The target is the cell wall assembly/cell proliferation coordinating protein KNR4 from Pseudanabaena, possibly a single domain of it.

Target sequence: MILEFSEIHQKMEQIYKDIPEDIQPDCSDLRLKDSKLSSAMLDEIEFNLKVKLPYSFKACILKYDFGDLIFGGIWFGSNQNYAQILIENNHNEKGIWWGSGDRPINYLYIADSDGYVILLNTENEEILAYLRSESWHESTVIAYNFEVFARAAGTLFVQRECSDYEQIKNNVFNTVGYQNNSKFWNEIAE

Starting binder: GPSRLERRYAKQRAFADELAKPLTPEQQADLYANFEMIMNDYAKILSDRSIQRALKRRAKELLQ

Predicted complex (target, then binder):
């Protein structure tokens, strides 16, 4: 079973408390915090990027602050505004993960890891990943939607030191979909 | 090739080197001790941005 966001929050607070007090102020992205986004800011994302965001994605980013959140190897943002992150990484004038021409209309760069760019397919809610050394056309589906992706990443991060971590990994892999042995999740779970 | 942690270490060492430039030798020793503690003990859970913010804060404190 993958953890609920409330359980991920609780475990991240435990990790945070173990950080030396003199560096804790610099570790805000180690905490799962309330979102700073409004519905108006989501409208601004949709207007600037000419997309319609899936409800599941909007619900997550209205609840939690993904502009200041890192789950170990998965980077959403660090001390930034997530609406601005999305616009900057996906606007034709500011971000070019797709190469030449216009951004593929249904896809948004929403997170990254060492080596991977992570995309949301706004048409079907799927989360995809591709290696930075390759084209986005080589993307593979890594999760059914953003909520499942984020909870899977958070679960692996906060439970990494658990004695039953191998079982936790297997549960996460089964939850995220049909490619249980995907290169992406194996690297994240290391 | 170098592991993810080795690449991160090199990146953060370069960042620390820039912060160290205006510091005295005694202050530099403090900054690098802090850098080593962070990288050895916390690099797996801290982001690159958090590491850099922590190093910058320490450098700023040392200059006062």
């Amino acid at each position: 079973m993958i953890l609920e966001f409330s359980e991920i929050h609780q475990k991240m607070e435990q990790i945070y408390k173990d950080i030396p007090e003199d560096i804790q102020p610099d570790c805000s992205d180690l905490r799962l915090k309330d979102s700073k986004l409004s519905s108006a800011m989501l409208d601004e994302i949709e207007f600037n990027l000419k997309v319609k965001l899936p409800y599941s994605f909007k619900a997550c980013i209205l609840k939690y602050d993904f502009g200041d959140l890192i789950f170990g190897g998965i980077w959403f943002g660090s001390n930034q505004n997530y609406a601005q992150i999305l616009i900057e990484n996906n606007h034709n004038e500011k971000g070019i993960w797709w190469g030449s021409g216009d951004r593929p209309i249904n896809y948004l760069y929403i997170a990254d890891s060492d080596g991977y760019v992570i995309l949301l397919n706004t048409e079907n809610e799927e989360i995809l990943a591709y290696l930075r050394s390759e084209s986005w056309h080589e993307s593979t589906v890594i999760a059914y939607n953003f909520e499942v992706f984020a909870r899977a990443a958070g679960t692996l991060f906060v439970q990494r030191e658990c004695s039953d971590y191998e079982q936790i990994k297997n549960n996460v892999f089964n939850t995220v979909g049909y490619q249980n042995n995907s290169k992406f999740w194996n690297e994240i779970a290391e | 090739g170098p592991s993810r942690l080795e690449r991160r270490y090199a990146k953060q060492r370069a960042f620390a080197d820039e912060l160290a430039k205006p510091l005295t030798p005694e202050q530099q020793a403090d900054l690098y001790a802090n850098f080593e503690m962070i990288m050895n003990d916390y690099a797996k859970i801290l982001s690159d941005r958090s590491i850099q913010r922590a190093l910058k804060r320490r450098a700023k404190e040392l200059l006062q």

Every structure and every effect on binding described here is a computational prediction, not a measurement.

What does S50R+R57N do to the starting binder?

Predicted affinity falls, so the starting binder remains the reference, the best design so far and the base for each new one. In its third helix, S50 hydrogen bonds to the target's D29 and D26 backbone and rests against C27, while R57 forms a salt bridge with D26. The new design has no reliable pose. Arginine may crowd the serine's site and asparagine cannot keep the charge pairing, but either substitution could be responsible.

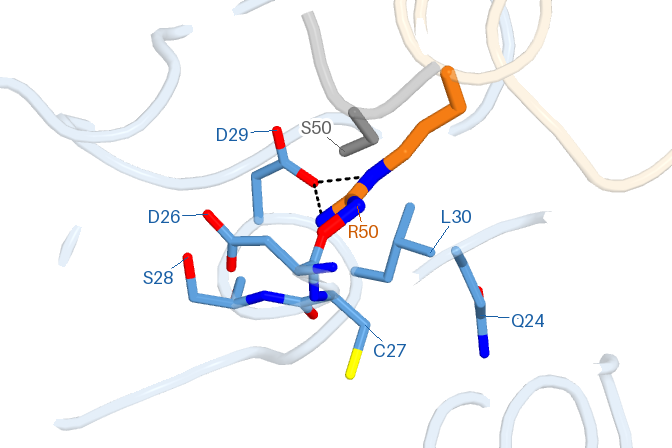
S50R is shown near target D26, C27 and D29, with the old side chain gray, the new one orange and target residues blue. Only one of the repeated predictions is pictured each time, with dashes for its possible hydrogen bonds; some don't hold up in repeat predictions, and the text doesn't count them.

How does S47E+R57S fare?

The modelled interaction gets weaker, and the reference stays. S47, in the loop before the binder's third helix, normally hydrogen bonds to target D29 and lies against I70. With no dependable pose for this design, the explanation is an inference: glutamate would bring a negative charge close to D29, while serine at 57 gives up the salt bridge to D26.

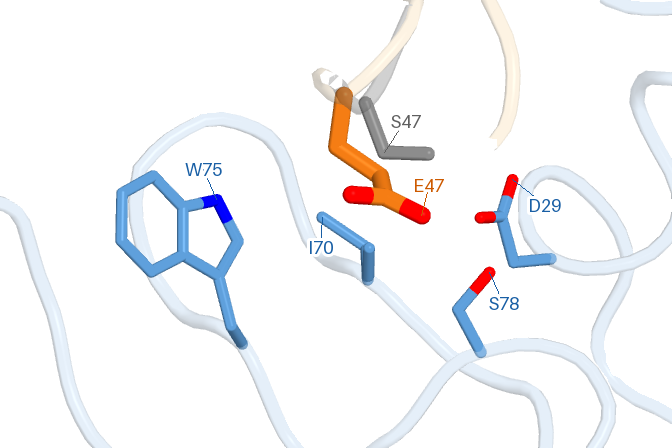
S47E is shown near target D29 and I70, with the variant laid onto the earlier design's pose.

What happens with R7V+I38R?

Predicted binding is reduced, and neither substitution is kept. In the reference, R7 on the first helix pairs with target D114, and I38 on the second helix sits against target I23. The design removes a charge from an ion pair and puts one into a hydrophobic contact. Either could hurt, and the complex is too uncertain to show which does.

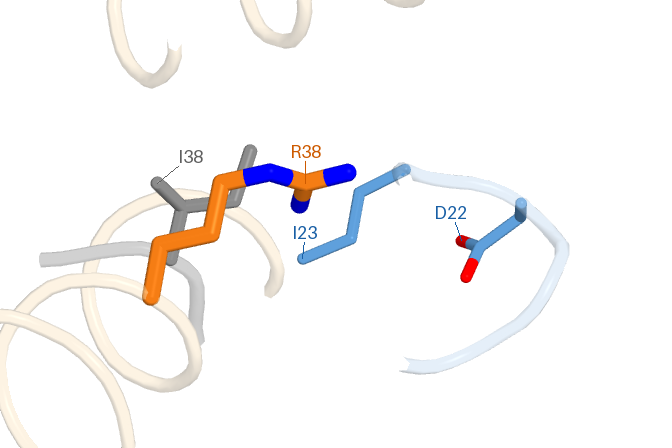
I38R is shown beside target D22 and I23.

What is the effect of N34R?

Predicted affinity rises, and this design becomes the reference. N34, on the binder's second helix, has no lasting contact with the target, whereas the longer, positively charged arginine forms a salt bridge with target D22. Binder A54 loses its contact with target I23, but engaging a previously unused position appears to outweigh that.

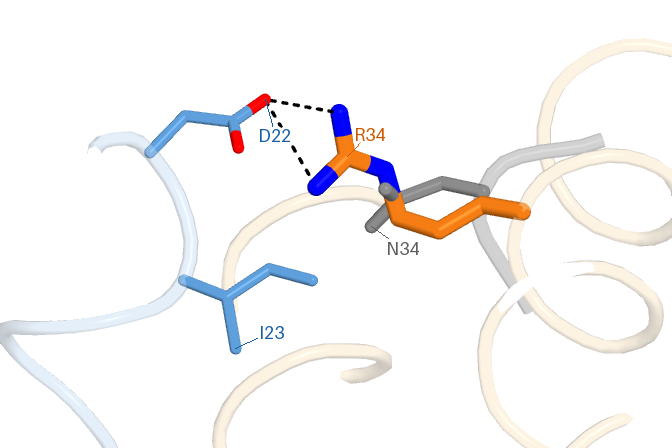
N34R is shown with target D22 and I23.

How does K44W+R53H compare with the reference?

It is predicted to impair binding and is set aside. On the second helix, K44 only grazes target F157, R160 and E161, and tryptophan settles against E161. On the third, R53 forms a salt bridge with target D29 and hydrogen bonds to S78 and the D26 backbone. The shorter, mostly neutral histidine merely rests against D26. Losing that polar network is the likelier cause, though the substitutions are not tested separately.

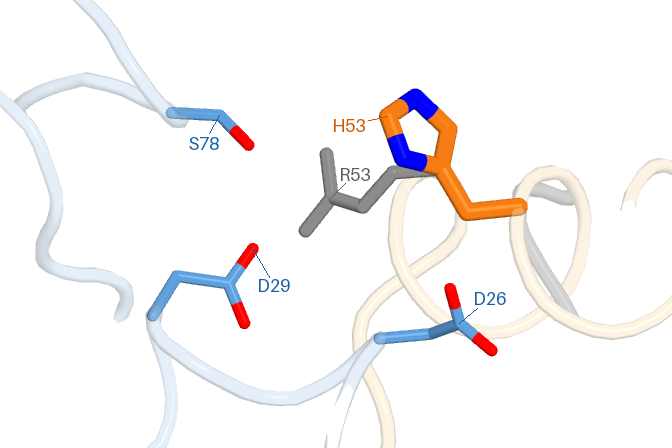
R53H is shown among target D26, D29 and S78.

What comes of N40E+S50H?

The modelled interaction weakens, leaving the reference in place. Position 40, on the second helix, makes no consistent target contact with either side chain. H50 touches target C27, D29, L30 and I70 and still hydrogen bonds to D29, but no longer to the D26 backbone. Binder K11 gains a salt bridge to target D114, while binder Y42, S47 and A54 lose contact with I19, I70 and D26, respectively. The larger ring may disturb the surrounding fit, although an effect of E40 cannot be excluded.

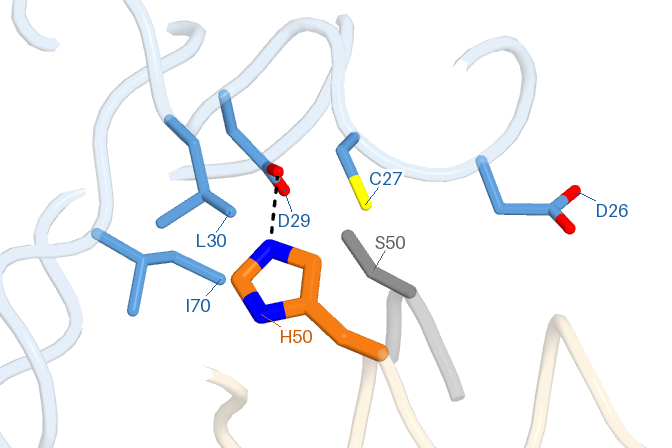
S50H is shown with target D26, C27, D29, L30 and I70.

Does R34F make a difference?

Predicted binding is essentially unchanged, so the reference keeps R34. Phenylalanine gives up the salt bridge to target D22 and lies against neighbouring I23 instead. This position seems able to contribute through either charge pairing or hydrophobic contact, provided its side chain reaches the target.

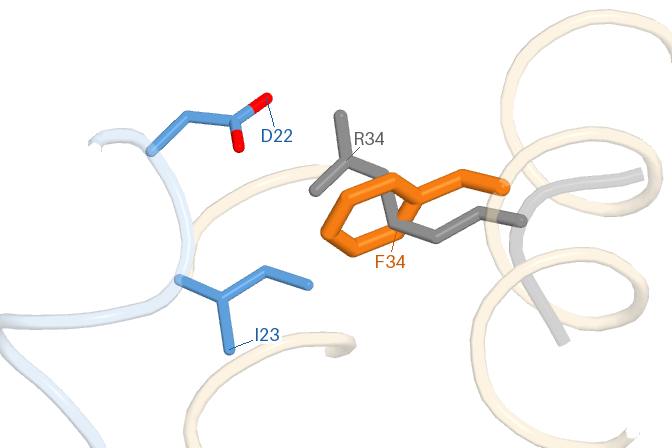
R34F is shown next to target D22 and I23.

What does S50A do?

Predicted affinity falls sharply, and S50 is retained. Alanine lacks the hydroxyl with which serine can hydrogen bond to target D29 and the D26 backbone, and the design has no trustworthy pose. Since this is a lone substitution that adds no bulk, small size is evidently not enough. Together with the arginine and histidine designs, it suggests that the site needs a side chain both compact and able to hydrogen bond.

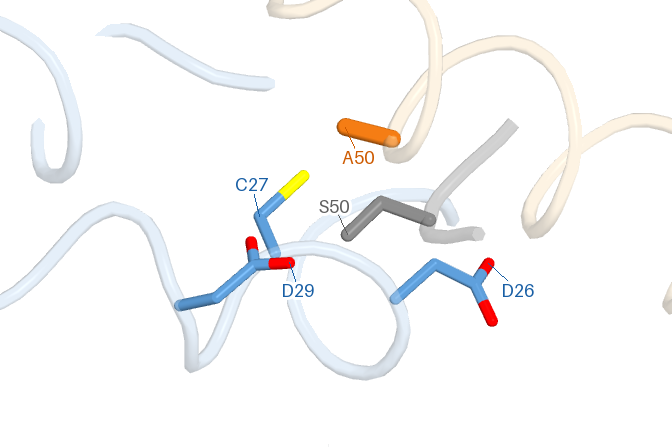
S50A is shown near target D26, C27 and D29.

How does K44P+R49K turn out?

The modelled interaction gets stronger, and both substitutions enter the reference. Proline at 44 only skims target F157, giving up lysine's faint contacts with R160 and E161. At the start of the third helix, R49 lies against target W75 and S78, while K49 keeps only S78. Binder A54 regains target I23 as binder I38 loses it. These contacts do not explain the gain, and neither substitution can be credited alone.

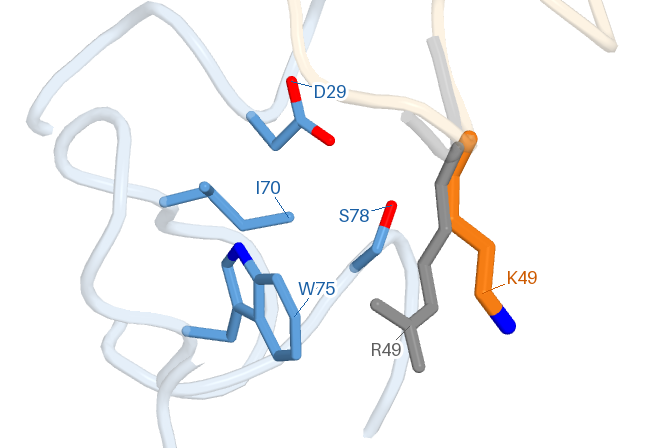
R49K is shown with target D29, I70, W75 and S78.

What is the result of S47N?

Predicted binding is greatly reduced, so the reference is unchanged. Asparagine still touches target I70 but loses serine's hydrogen bond to D29. Further off, binder K49 shifts from target S78 to W75, and binder R7 loses its salt bridge to D114. Polarity alone apparently does not suffice in this loop, where serine's short reach probably places its hydroxyl just where D29 can accept it.

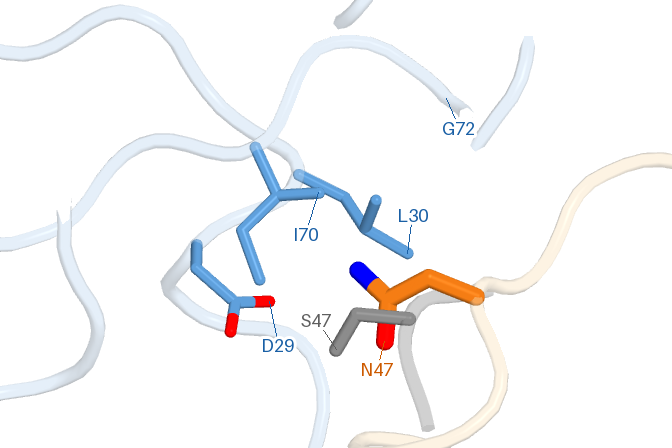
S47N is shown near target D29, L30 and I70.

What follows from P44K+I45W?

Predicted binding is improved, making this the new reference. At the end of the second helix, I45 contacts target I15, I19 and F157. Tryptophan keeps I15 and F157, leaves I19 and extends to R160 and E161, while the restored K44 now forms a salt bridge with E161. Binder L46 picks up target I19, and I38 takes back I23 as A54 releases it. The broad ring plausibly covers this partly hydrophobic patch better, though the gain belongs to the pair.

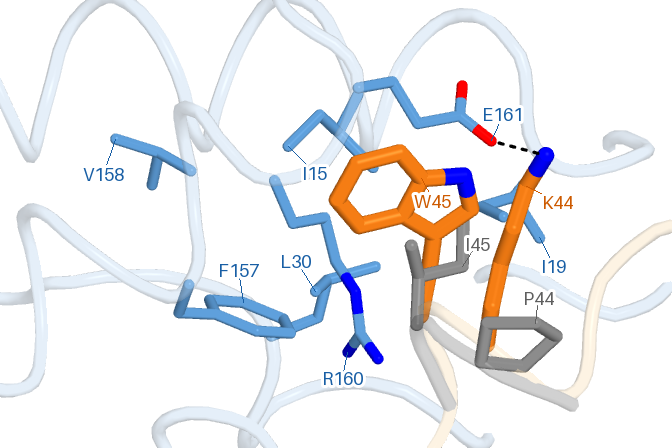
P44K+I45W is shown with target I15, I19, F157, R160 and E161.

What does R34A+S47E change?

The modelled interaction gets much weaker, and the design is dropped. No credible pose emerges. Alanine cannot maintain R34's salt bridge to target D22, and glutamate replaces the serine that hydrogen bonds to D29 with a side chain likely to repel it. The large loss with S47N alone makes position 47 the main suspect, but A34 may add to it.

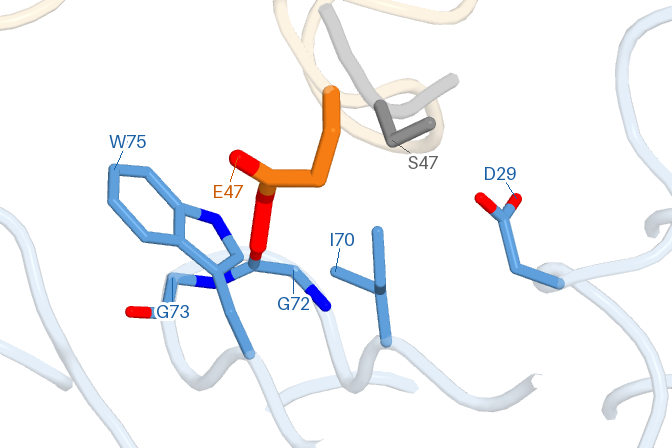
S47E is shown with target D29, I70 and W75.

How does K44I affect the reference?

Predicted affinity stays about level, and K44 remains. Isoleucine still rests against target E161 but cannot form the salt bridge, and binder W45 loses contact with target R160. The ion pair therefore seems dispensable, which points to tryptophan as the likelier source of the gain from P44K+I45W.

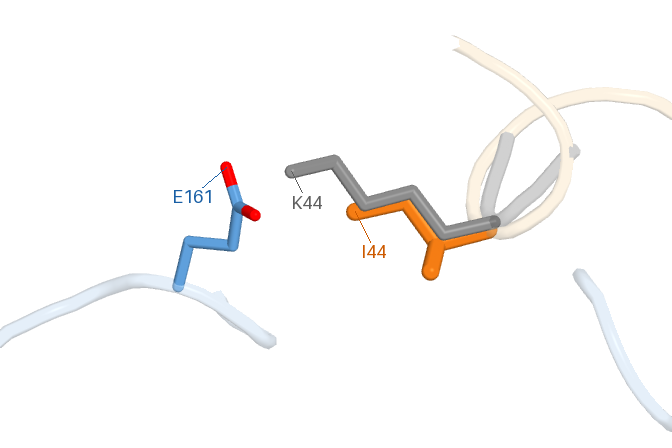
K44I is shown beside target E161.

What happens with I38V+R57L?

Predicted affinity drops steeply, and neither substitution goes forward. The shorter valine no longer holds I38's contact with target I23. Leucine loses R57's salt bridge and packing with target D26 and only brushes D22. Binder W45 and L46 also let go of target R160 and C27, and S47 loses its hydrogen bond to D29. The interface appears to loosen well beyond the substituted sites, but the blame cannot be divided between them.

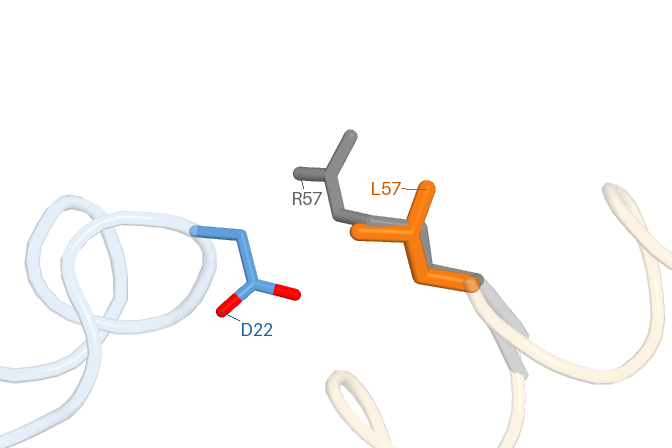
R57L is shown near target D22, with the old binder laid onto the new pose.

What effect does R4V have?

Predicted binding is about the same, and the reference keeps R4. This arginine on the first helix forms a salt bridge with target D114, whereas valine makes no persistent contact. The bridge seems to add little, perhaps because binder R7 pairs with the same aspartate.

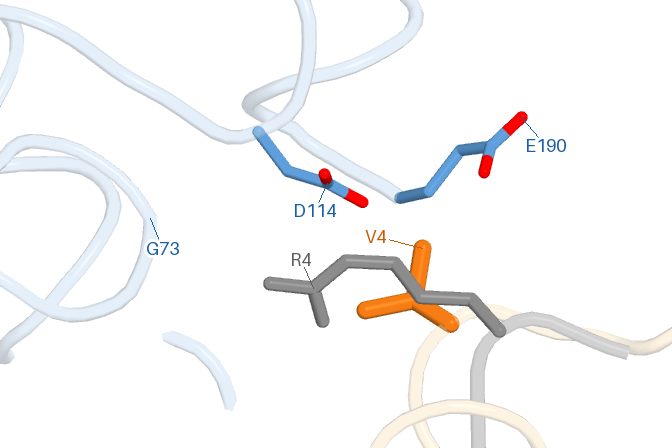
R4V is shown with target G73, D114 and E190.

How does R4K+L46F fare?

It is predicted to impair binding severely, so the reference stands. Lysine loses the bridge to target D114 and makes only glancing contact with E187 and E190. In the binder's loop, phenylalanine keeps L46's contacts with target I19 and C27 and adds I23. Binder W45 also gains target L30, and R57 hydrogen bonds to the D22 backbone. These added contacts do not explain the loss. Because R4V is tolerated, a poor fit of the bulkier F46 is the more plausible cause, though it is not tested alone.

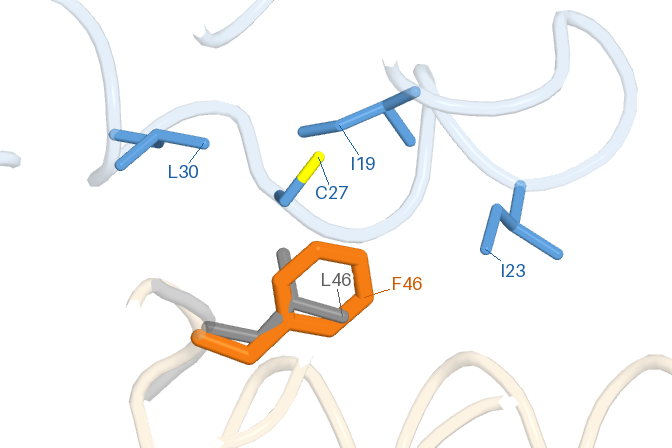
L46F is shown among target I19, I23, C27 and L30.

Which design is best overall?

It is the reference reached with P44K+I45W, which differs from the start by N34R+I45W+R49K, since position 44 returns to lysine. Its predicted binding is greatly improved over the start, and its interface is modelled with confidence.

Final binder: GPSRLERRYAKQRAFADELAKPLTPEQQADLYARFEMIMNDYAKWLSDKSIQRALKRRAKELLQ

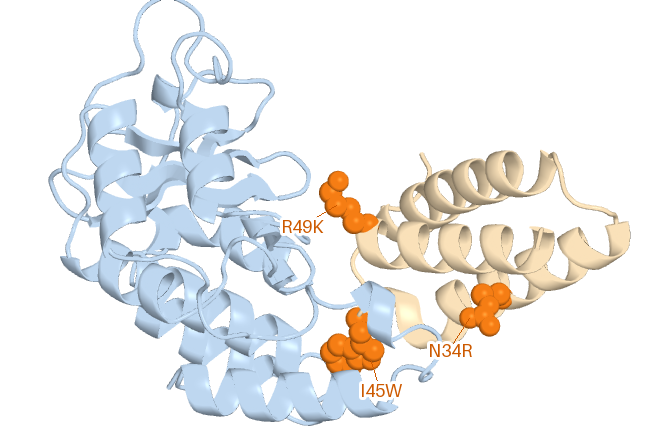
The final complex is shown with the target pale blue, the binder pale orange and side chains that differ from the start as orange spheres.

What does this target want from a binder?

The predictions favor a precise polar fit around target D26 and D29. Binder S47 and S50 have the clearest support, as a lone substitution at either sharply lowers predicted affinity. R53 and R57 supply long, positive side chains to the same aspartates, although the evidence for them comes from paired substitutions.

Around this core, the predictions favor hydrophobic contact: binder I38 against target I23, Y42 against I19 and P20, L46 against I19 and C27, and a large aromatic at 45 spanning I15, F157, R160 and E161. Position 34 benefits from reaching the target, with arginine to D22 or phenylalanine to I23. K49 is carried along without an isolated benefit, and the salt bridges from binder positions 4 and 44 each appear optional.

The models argue against replacing either serine, placing negative charge beside target D29 or removing the arginines that face D26 and D29, and more tentatively against altering I38 or enlarging L46. Extra contacts alone do not ensure stronger predicted binding.